# Mutating a minibinder against a subtilisin inhibitor-like protein

The target was a subtilisin inhibitor-like protein from Pseudonocardiaceae.

Target sequence: MPMFAATSLAACAAAALCTGPAVTPESSILLSLTDSRGETRSVQLMCDPTLGNHPQADSACSALEQVDGDFTRLPVKDQTCTMIHSPVRASAQGHWRGSPVEFTTEYPNRCLADAHSNSVFAF

Starting binder sequence: SREELEKEAEEYVEEILDYWDIVLGGAVLYFDPEKNKFMPAPGSEPEYEEKLKKFENMSLEEIREYLKELVLKQLENEENQ

Structure prediction before any mutation:
């Protein structure tokens, strides 16, 4: 594979811009959890390559790869949860390999959000 | 405080042993006080036998301690938002 180096005297003050071709992930999804108080936590999950700030990004990308980005088919983790009521609304919006993704669901608590999304919603 | 969380956890443990379900993977389980063990709830058909192995050799006191630690983890996670 040929190495292409783009150099520019003025642009090299930002060294990252002077390096080779930019890597663009095939998939980029904004994941959100909103609790019953209306407080929202969000992470950006990028896959192929794995990037973003999801705390388990590699595992989340692997889980979505298994189901080709279909959030309704994410496998369930073998994890024990109580039914303590602390509901969260989960949403995903973005693109998986160029196809739009728009998904929302509710979980009875964060433990089930983690277990039933294969940790895609564990943040 | 930790003391308040432990008191709350003990209350949840009694609710679970009395009538609340727990979820392990895709299996919904309830506690049968006459058998002192977890049983599959209706609608929790596949693979529940393997899930029940986790509790197979636990005494009631061991089950209470397991549930208390489980509940504490969930309550602490909710407080760390």

Every effect was inferred by comparing modelled interfaces, so structures and outcomes alike were computed rather than measured.

## Trial 1: G25Y, L75V and E78F

Together, G25Y, L75V and E78F were predicted to be a large regression from the starting design. The backbone of binder G25 had hydrogen-bonded to target Q79 and H116, and binder E78 had engaged target S86 and R110, while L75 had no consistent partner. The mutant could not be placed reliably. Tyrosine may have been too bulky for the glycine's loop, but it was not tested alone.

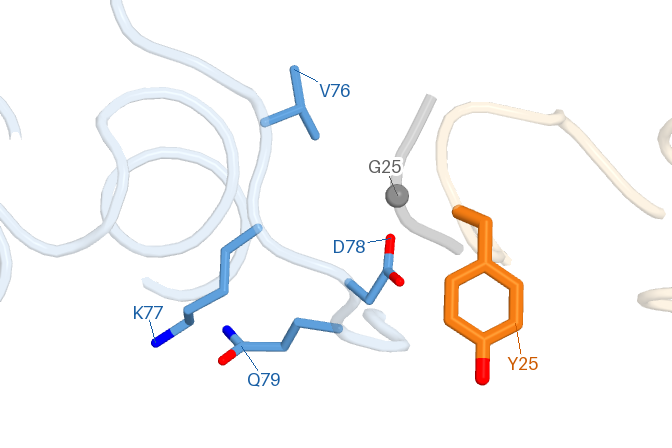
G25Y beside target V76 to Q79, with the old side chain in gray, the new one in orange and target residues in blue. The close-ups each come from a single predicted structure, whose polar contacts are dashed; some don't hold up in repeat predictions, and the text doesn't count them.

## Trial 2: E78K

For E78K, the model indicated essentially unaltered binding. In the binder's third helix, lysine still lay against target S86 but lost the hydrogen bond to it and the contact with R110. Negative charge therefore seemed dispensable here, although the working design kept its glutamate.

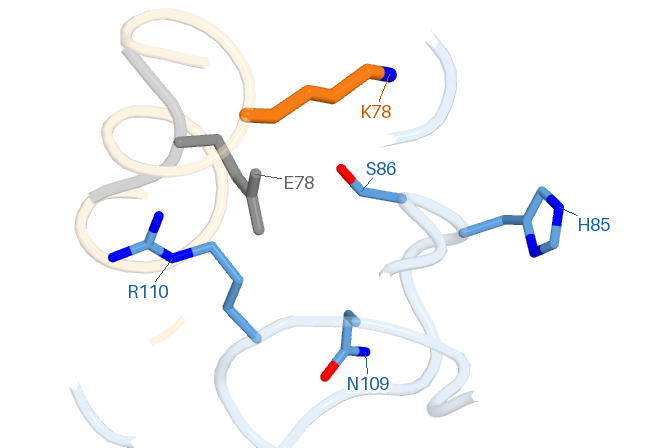
E78K near target S86 and R110.

## Trial 3: V23A, L70I and L75N

With V23A, L70I and L75N, the modelled complex seemed about as tightly bound. Binder A23 kept its strand's backbone hydrogen bond to target C81 but no longer reached M83 or L112. Binder I70 held target T80 and lost T82, while N75 only grazed target I84. A new hydrogen bond from binder Q81 to target R41 may have compensated. The mutations were not retained.

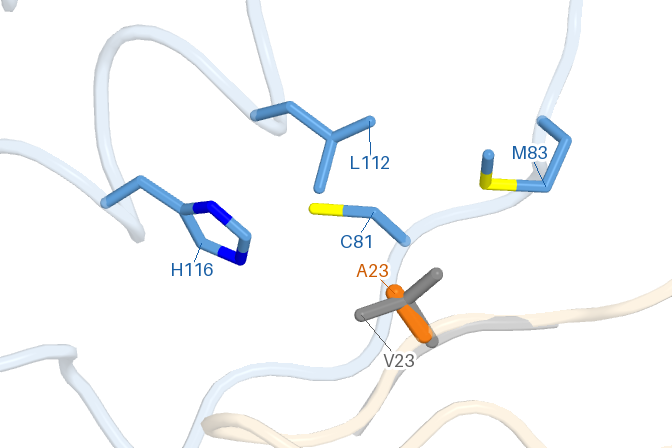
V23A near target C81, M83 and L112.

## Trial 4: W20Y, V23S and K51H

After W20Y, V23S and K51H, predicted affinity was far lower. Binder W20 had rested on target I84, V23 on target M83 and L112, and K51 had formed a salt bridge with target D78. No dependable binding geometry emerged. Serine suits a hydrophobic patch poorly and histidine is mostly uncharged, but blame could not be apportioned.

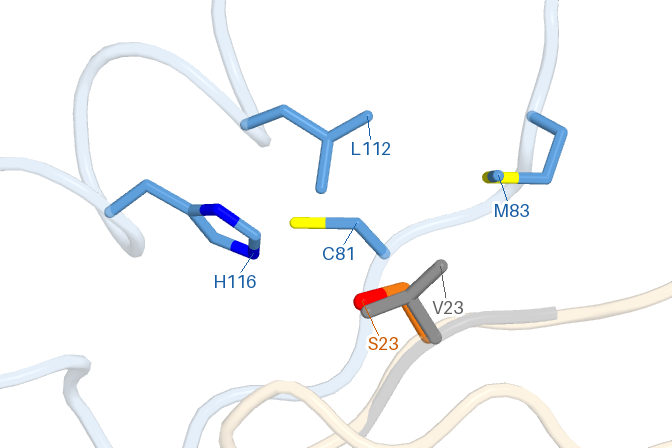
V23S near target C81, M83 and L112.

## Trial 5: I22V, Y66F and E78D

The computed change in binding for I22V, Y66F and E78D was a decrease. Binder F66 lay against target T80 without the hydroxyl that had hydrogen-bonded to it. The shorter aspartate kept its bond to target S86 but lost R110, and binder V22 only brushed target C81. Any of the three could have contributed.

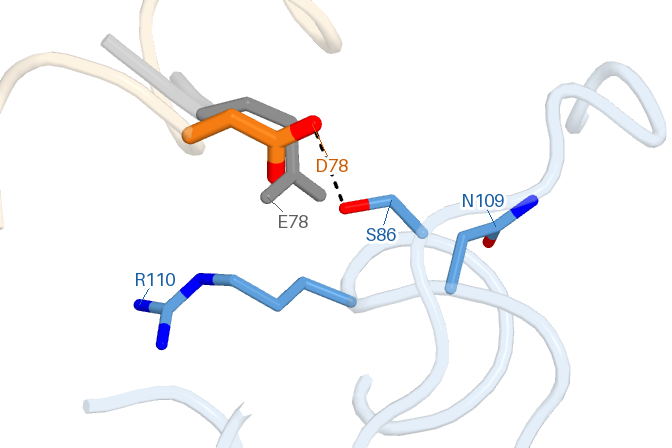
E78D near target S86, N109 and R110.

## Trial 6: Y66E

Y66E was a large predicted step back from the working design. This third-helix tyrosine had hydrogen-bonded to target T80, whereas glutamate found no lasting contact. Probably the ring mattered as well, both to position the hydroxyl and to support the binder's own packing.

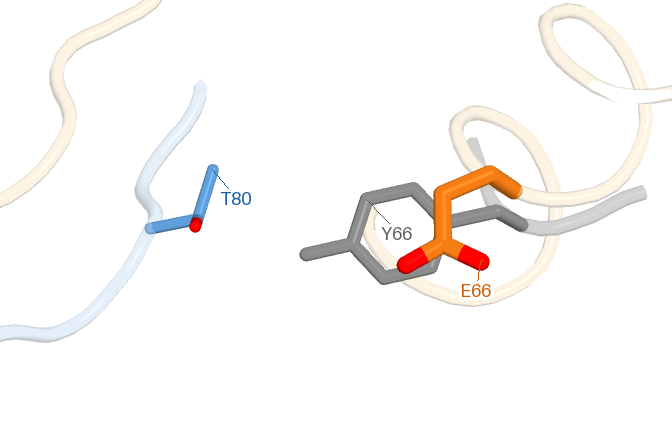
Y66E beside target T80.

## Trial 7: I22V

For I22V alone, the model indicated impaired binding. The isoleucine, on the binder's first strand, had skimmed target T80, C81 and T82, and valine fell short of T82. Such faint contacts hardly explained the loss, so the missing methyl group may have mattered within the binder.

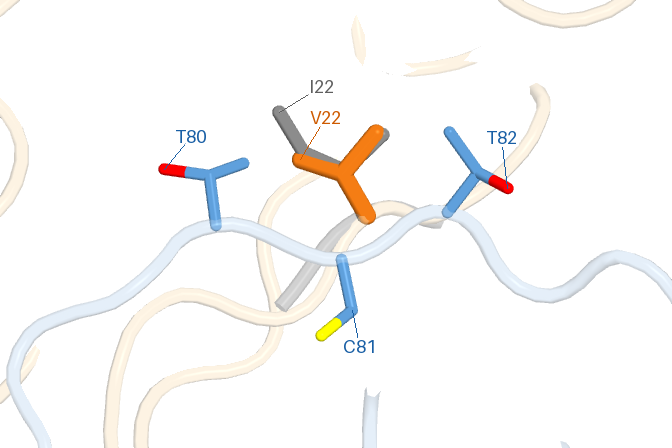
I22V beside target T80, C81 and T82.

## Trial 8: K51H, Y66H and L70N

With K51H, Y66H and L70N, the modelled complex seemed much more loosely bound, and its arrangement was uncertain. The original residues had supplied, respectively, the salt bridge to target D78, a hydrogen bond to T80, and packing against T80 and T82. Disturbing several holds on one short target segment was plausibly too much.

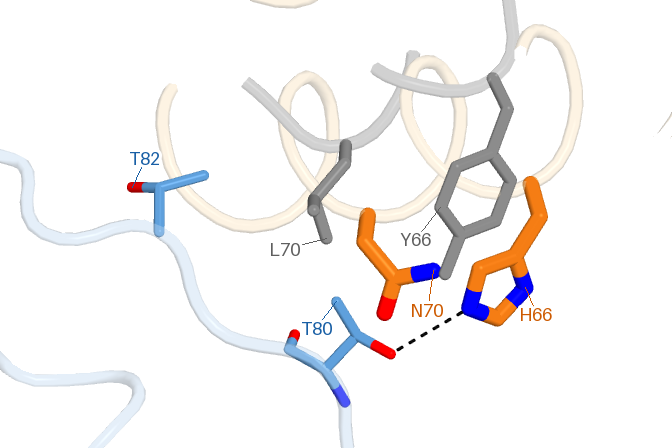
L70N and Y66H near target T80 and T82.

## Trial 9: I22Y, V23F and E78H

After I22Y, V23F and E78H, expected affinity fell sharply. The model settled on no trustworthy complex, leaving the new contacts unknown. Two aromatic rings may have crowded the binder strand where it had paired with target C81, while histidine replaced the hydrogen-bond partner of target S86.

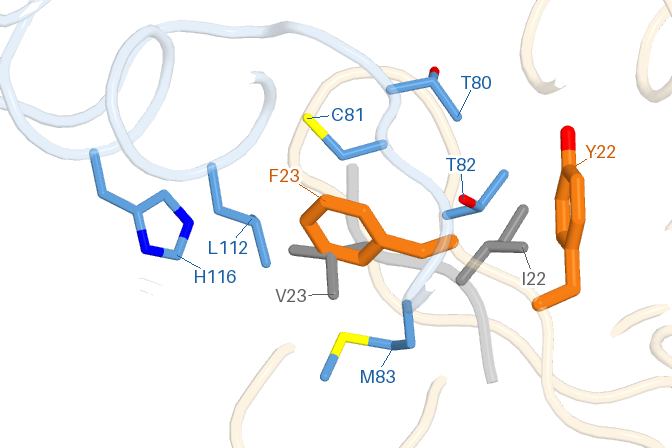
V23F and I22Y, laid onto the earlier design's pose, near target T80 to M83 and L112.

## Trial 10: Y12V

Y12V brought a decrease in computed binding. From the binder's first helix, valine still met target I84, as tyrosine had. Binder L75 replaced V71 against that isoleucine, and binder E78 and Q81 gained hydrogen bonds to target R110 and R41, respectively. These contacts did not account for the decline.

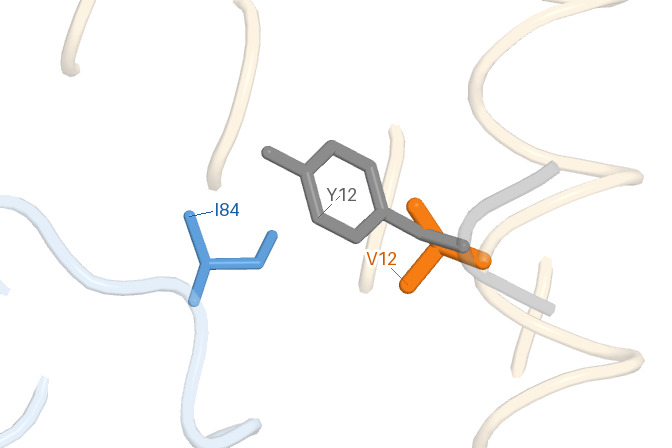
Y12V beside target I84.

## Trial 11: D21L

D21L was predicted to be a regression from the working design. At this binder loop position, leucine merely grazed target M83, like the aspartate, so its hydrophobic surface apparently bought little packing. Elsewhere, binder L24 lost target D78, and binder E78 gained a hydrogen bond to the backbone of target R110.

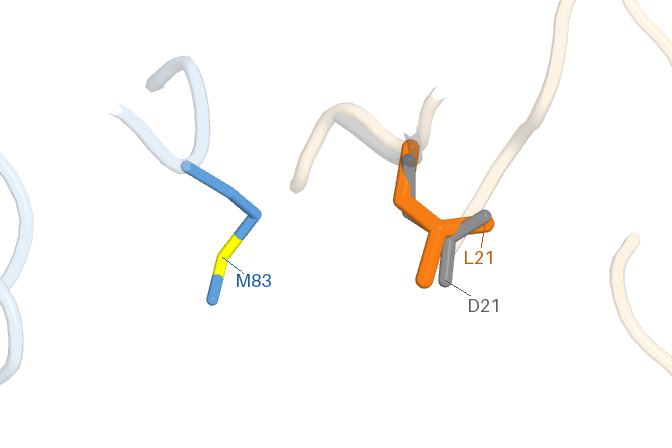
D21L beside target M83.

## Trial 12: R2Q, D21P and L24V

For R2Q, D21P and L24V, the model indicated improved binding, and this became the working design. Binder position 2 had no regular target partner before or after, and P21 only brushed target M83. Binder L24 had covered target D78, Q79 and T80, whereas valine kept just T80, which gained a hydrogen bond from binder K54. Proline restricts a loop and valine favors strand geometry, so the segment may have been better preorganized, though no mutation was isolated.

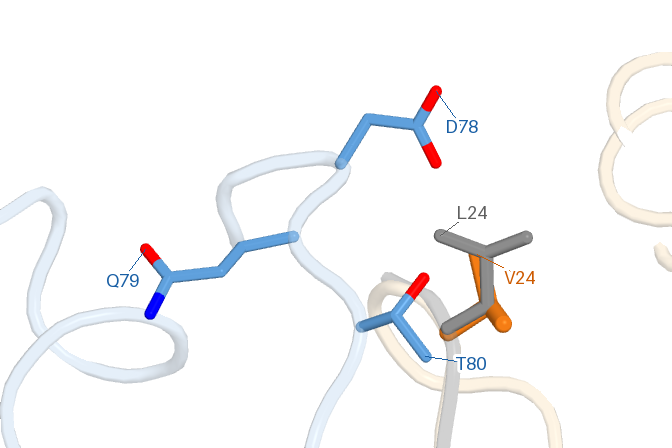
L24V beside target D78, Q79 and T80.

## Trial 13: V24F

With V24F, the modelled complex seemed about as tightly bound as the new working design. The ring recovered target D78 and Q79, and binder I22 settled against target T80. However, binder G25 lost its hydrogen bonds to target Q79 and H116, as did K54 to target T80. Packing apparently offset the lost bonds, and valine stayed.

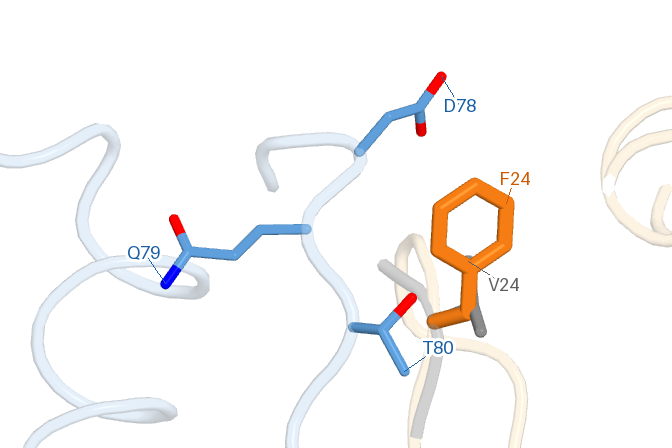
V24F beside target D78, Q79 and T80.

## Trial 14: W20Q

After W20Q, predicted affinity was higher, and the mutation was carried forward. By then the binder's loop tryptophan only skimmed target M83 and I84, and glutamine skimmed M83 alone. No new contact explained the gain; perhaps a flexible polar residue suited the interface rim better than a large, underused ring.

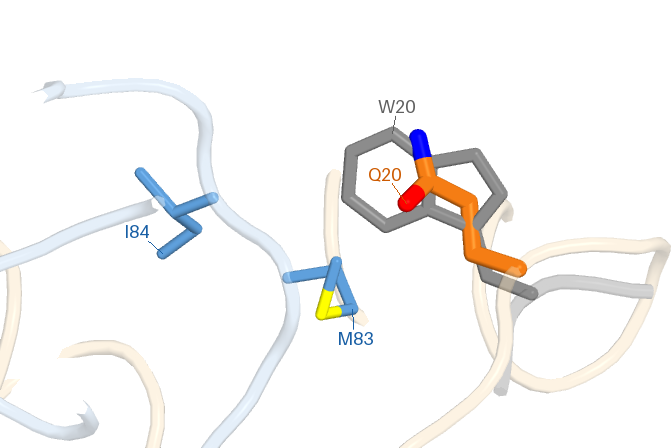
W20Q near target M83 and I84.

## Trial 15: Q81N

Q81N produced no appreciable change in computed binding and was not kept. The binder's terminal glutamine had hydrogen-bonded to target R41 and leaned on R110. Asparagine touched both arginines without that bond, suggesting that it was worth little.

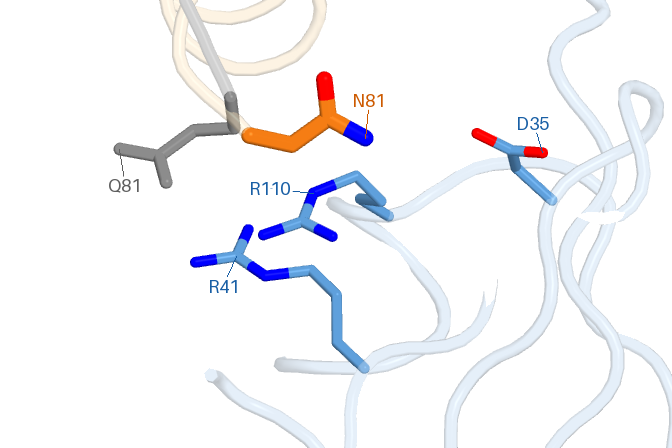
Q81N near target D35, R41 and R110.

## Trial 16: A27M, N77D and Q81N

A27M, N77D and Q81N amounted to a predicted setback for the working design. Binder position 27 still lacked a stable target contact, position 77 still grazed target R110, and N81 kept the hydrogen bond to target R41. Binder G25 lost its bond to target H116, and V71 replaced L75 against target I84. Since Q81N alone had been neutral, suspicion fell on the other two mutations or the combination.

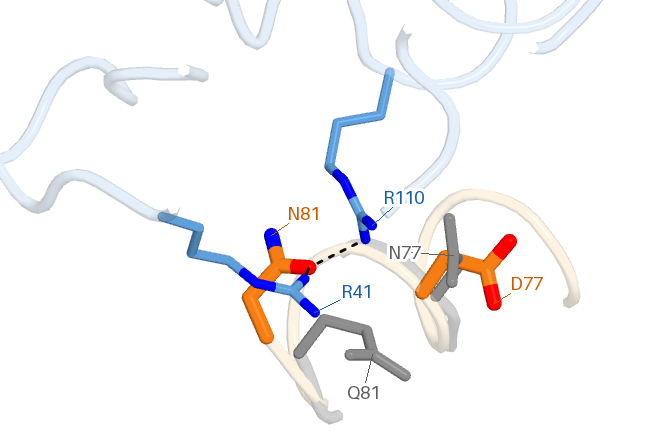
Q81N and N77D near target R41 and R110.

## Trial 17: Y12V, L70Q and V71A

For Y12V, L70Q and V71A, the model indicated improved binding, and all three were kept. Binder V12 reached target T82 as well as I84, Q70 retained target T80 but released T82, and position 71 remained marginal. Binder V23 lost target M83, while G25 and Q81 lost hydrogen bonds to target H116 and R41.

Y12V alone had lowered predicted binding in the starting design, so its effect appeared to depend on context. Smaller residues at positions 12 and 71 may have let the binder's helices settle differently around the target loop, but the contacts did not establish this.

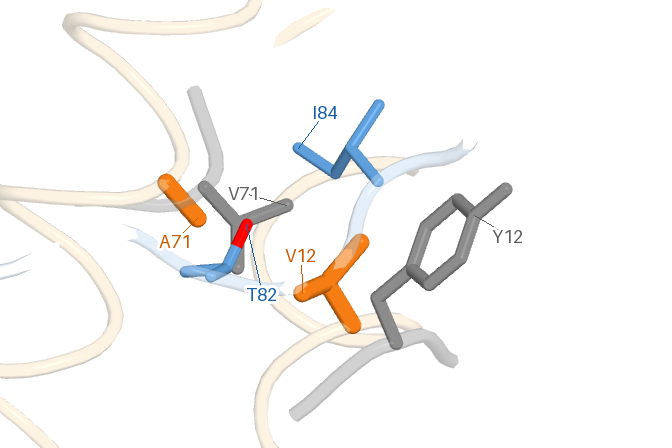
Y12V and V71A near target T82 and I84.

## The final design: R2Q, Y12V, W20Q, D21P, L24V, L70Q and V71A

Trial 17 gave the best design overall, predicted to bind far better than the starting one.

Final binder sequence: SQEELEKEAEEVVEEILDYQPIVVGGAVLYFDPEKNKFMPAPGSEPEYEEKLKKFENMSLEEIREYLKEQALKQLENEENQ

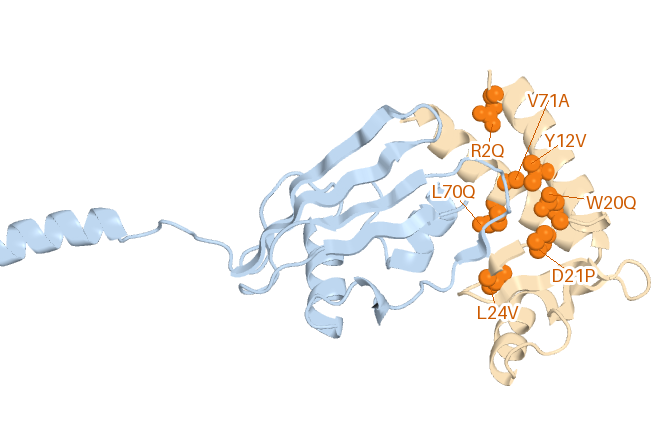
The whole final complex, with the target in pale blue, the binder in pale orange and side chains that differ from the start as orange spheres.

The predictions favored a binder that followed the target from D78 to I84. Binder V23 and G25 paired through their backbones with target C81 and Q79, with compact side chains at 23 and 24 against target L112 and T80. Binder K51 supplied a positive charge for target D78, while Y66 and Q74 offered hydrogen bonds to target T80 and T82. The aliphatic binder residues V12, I16 and L75 covered target T82 and I84. Binder I16 and Q74 were never varied, so their roles rested on contacts alone.

The model also preferred isoleucine to valine at binder position 22 and glutamine to tryptophan at 20, with proline at 21 favored as part of a combination. The binder's C-terminal end, facing target S86, R110 and R41, tolerated some polar substitutions. The predictions argued against glutamate at binder position 66 and leucine at 21. Less certainly, because those mutations came in groups, they disfavored aromatic residues at 22, 23 or 25 and the replacement of several interface anchors at once.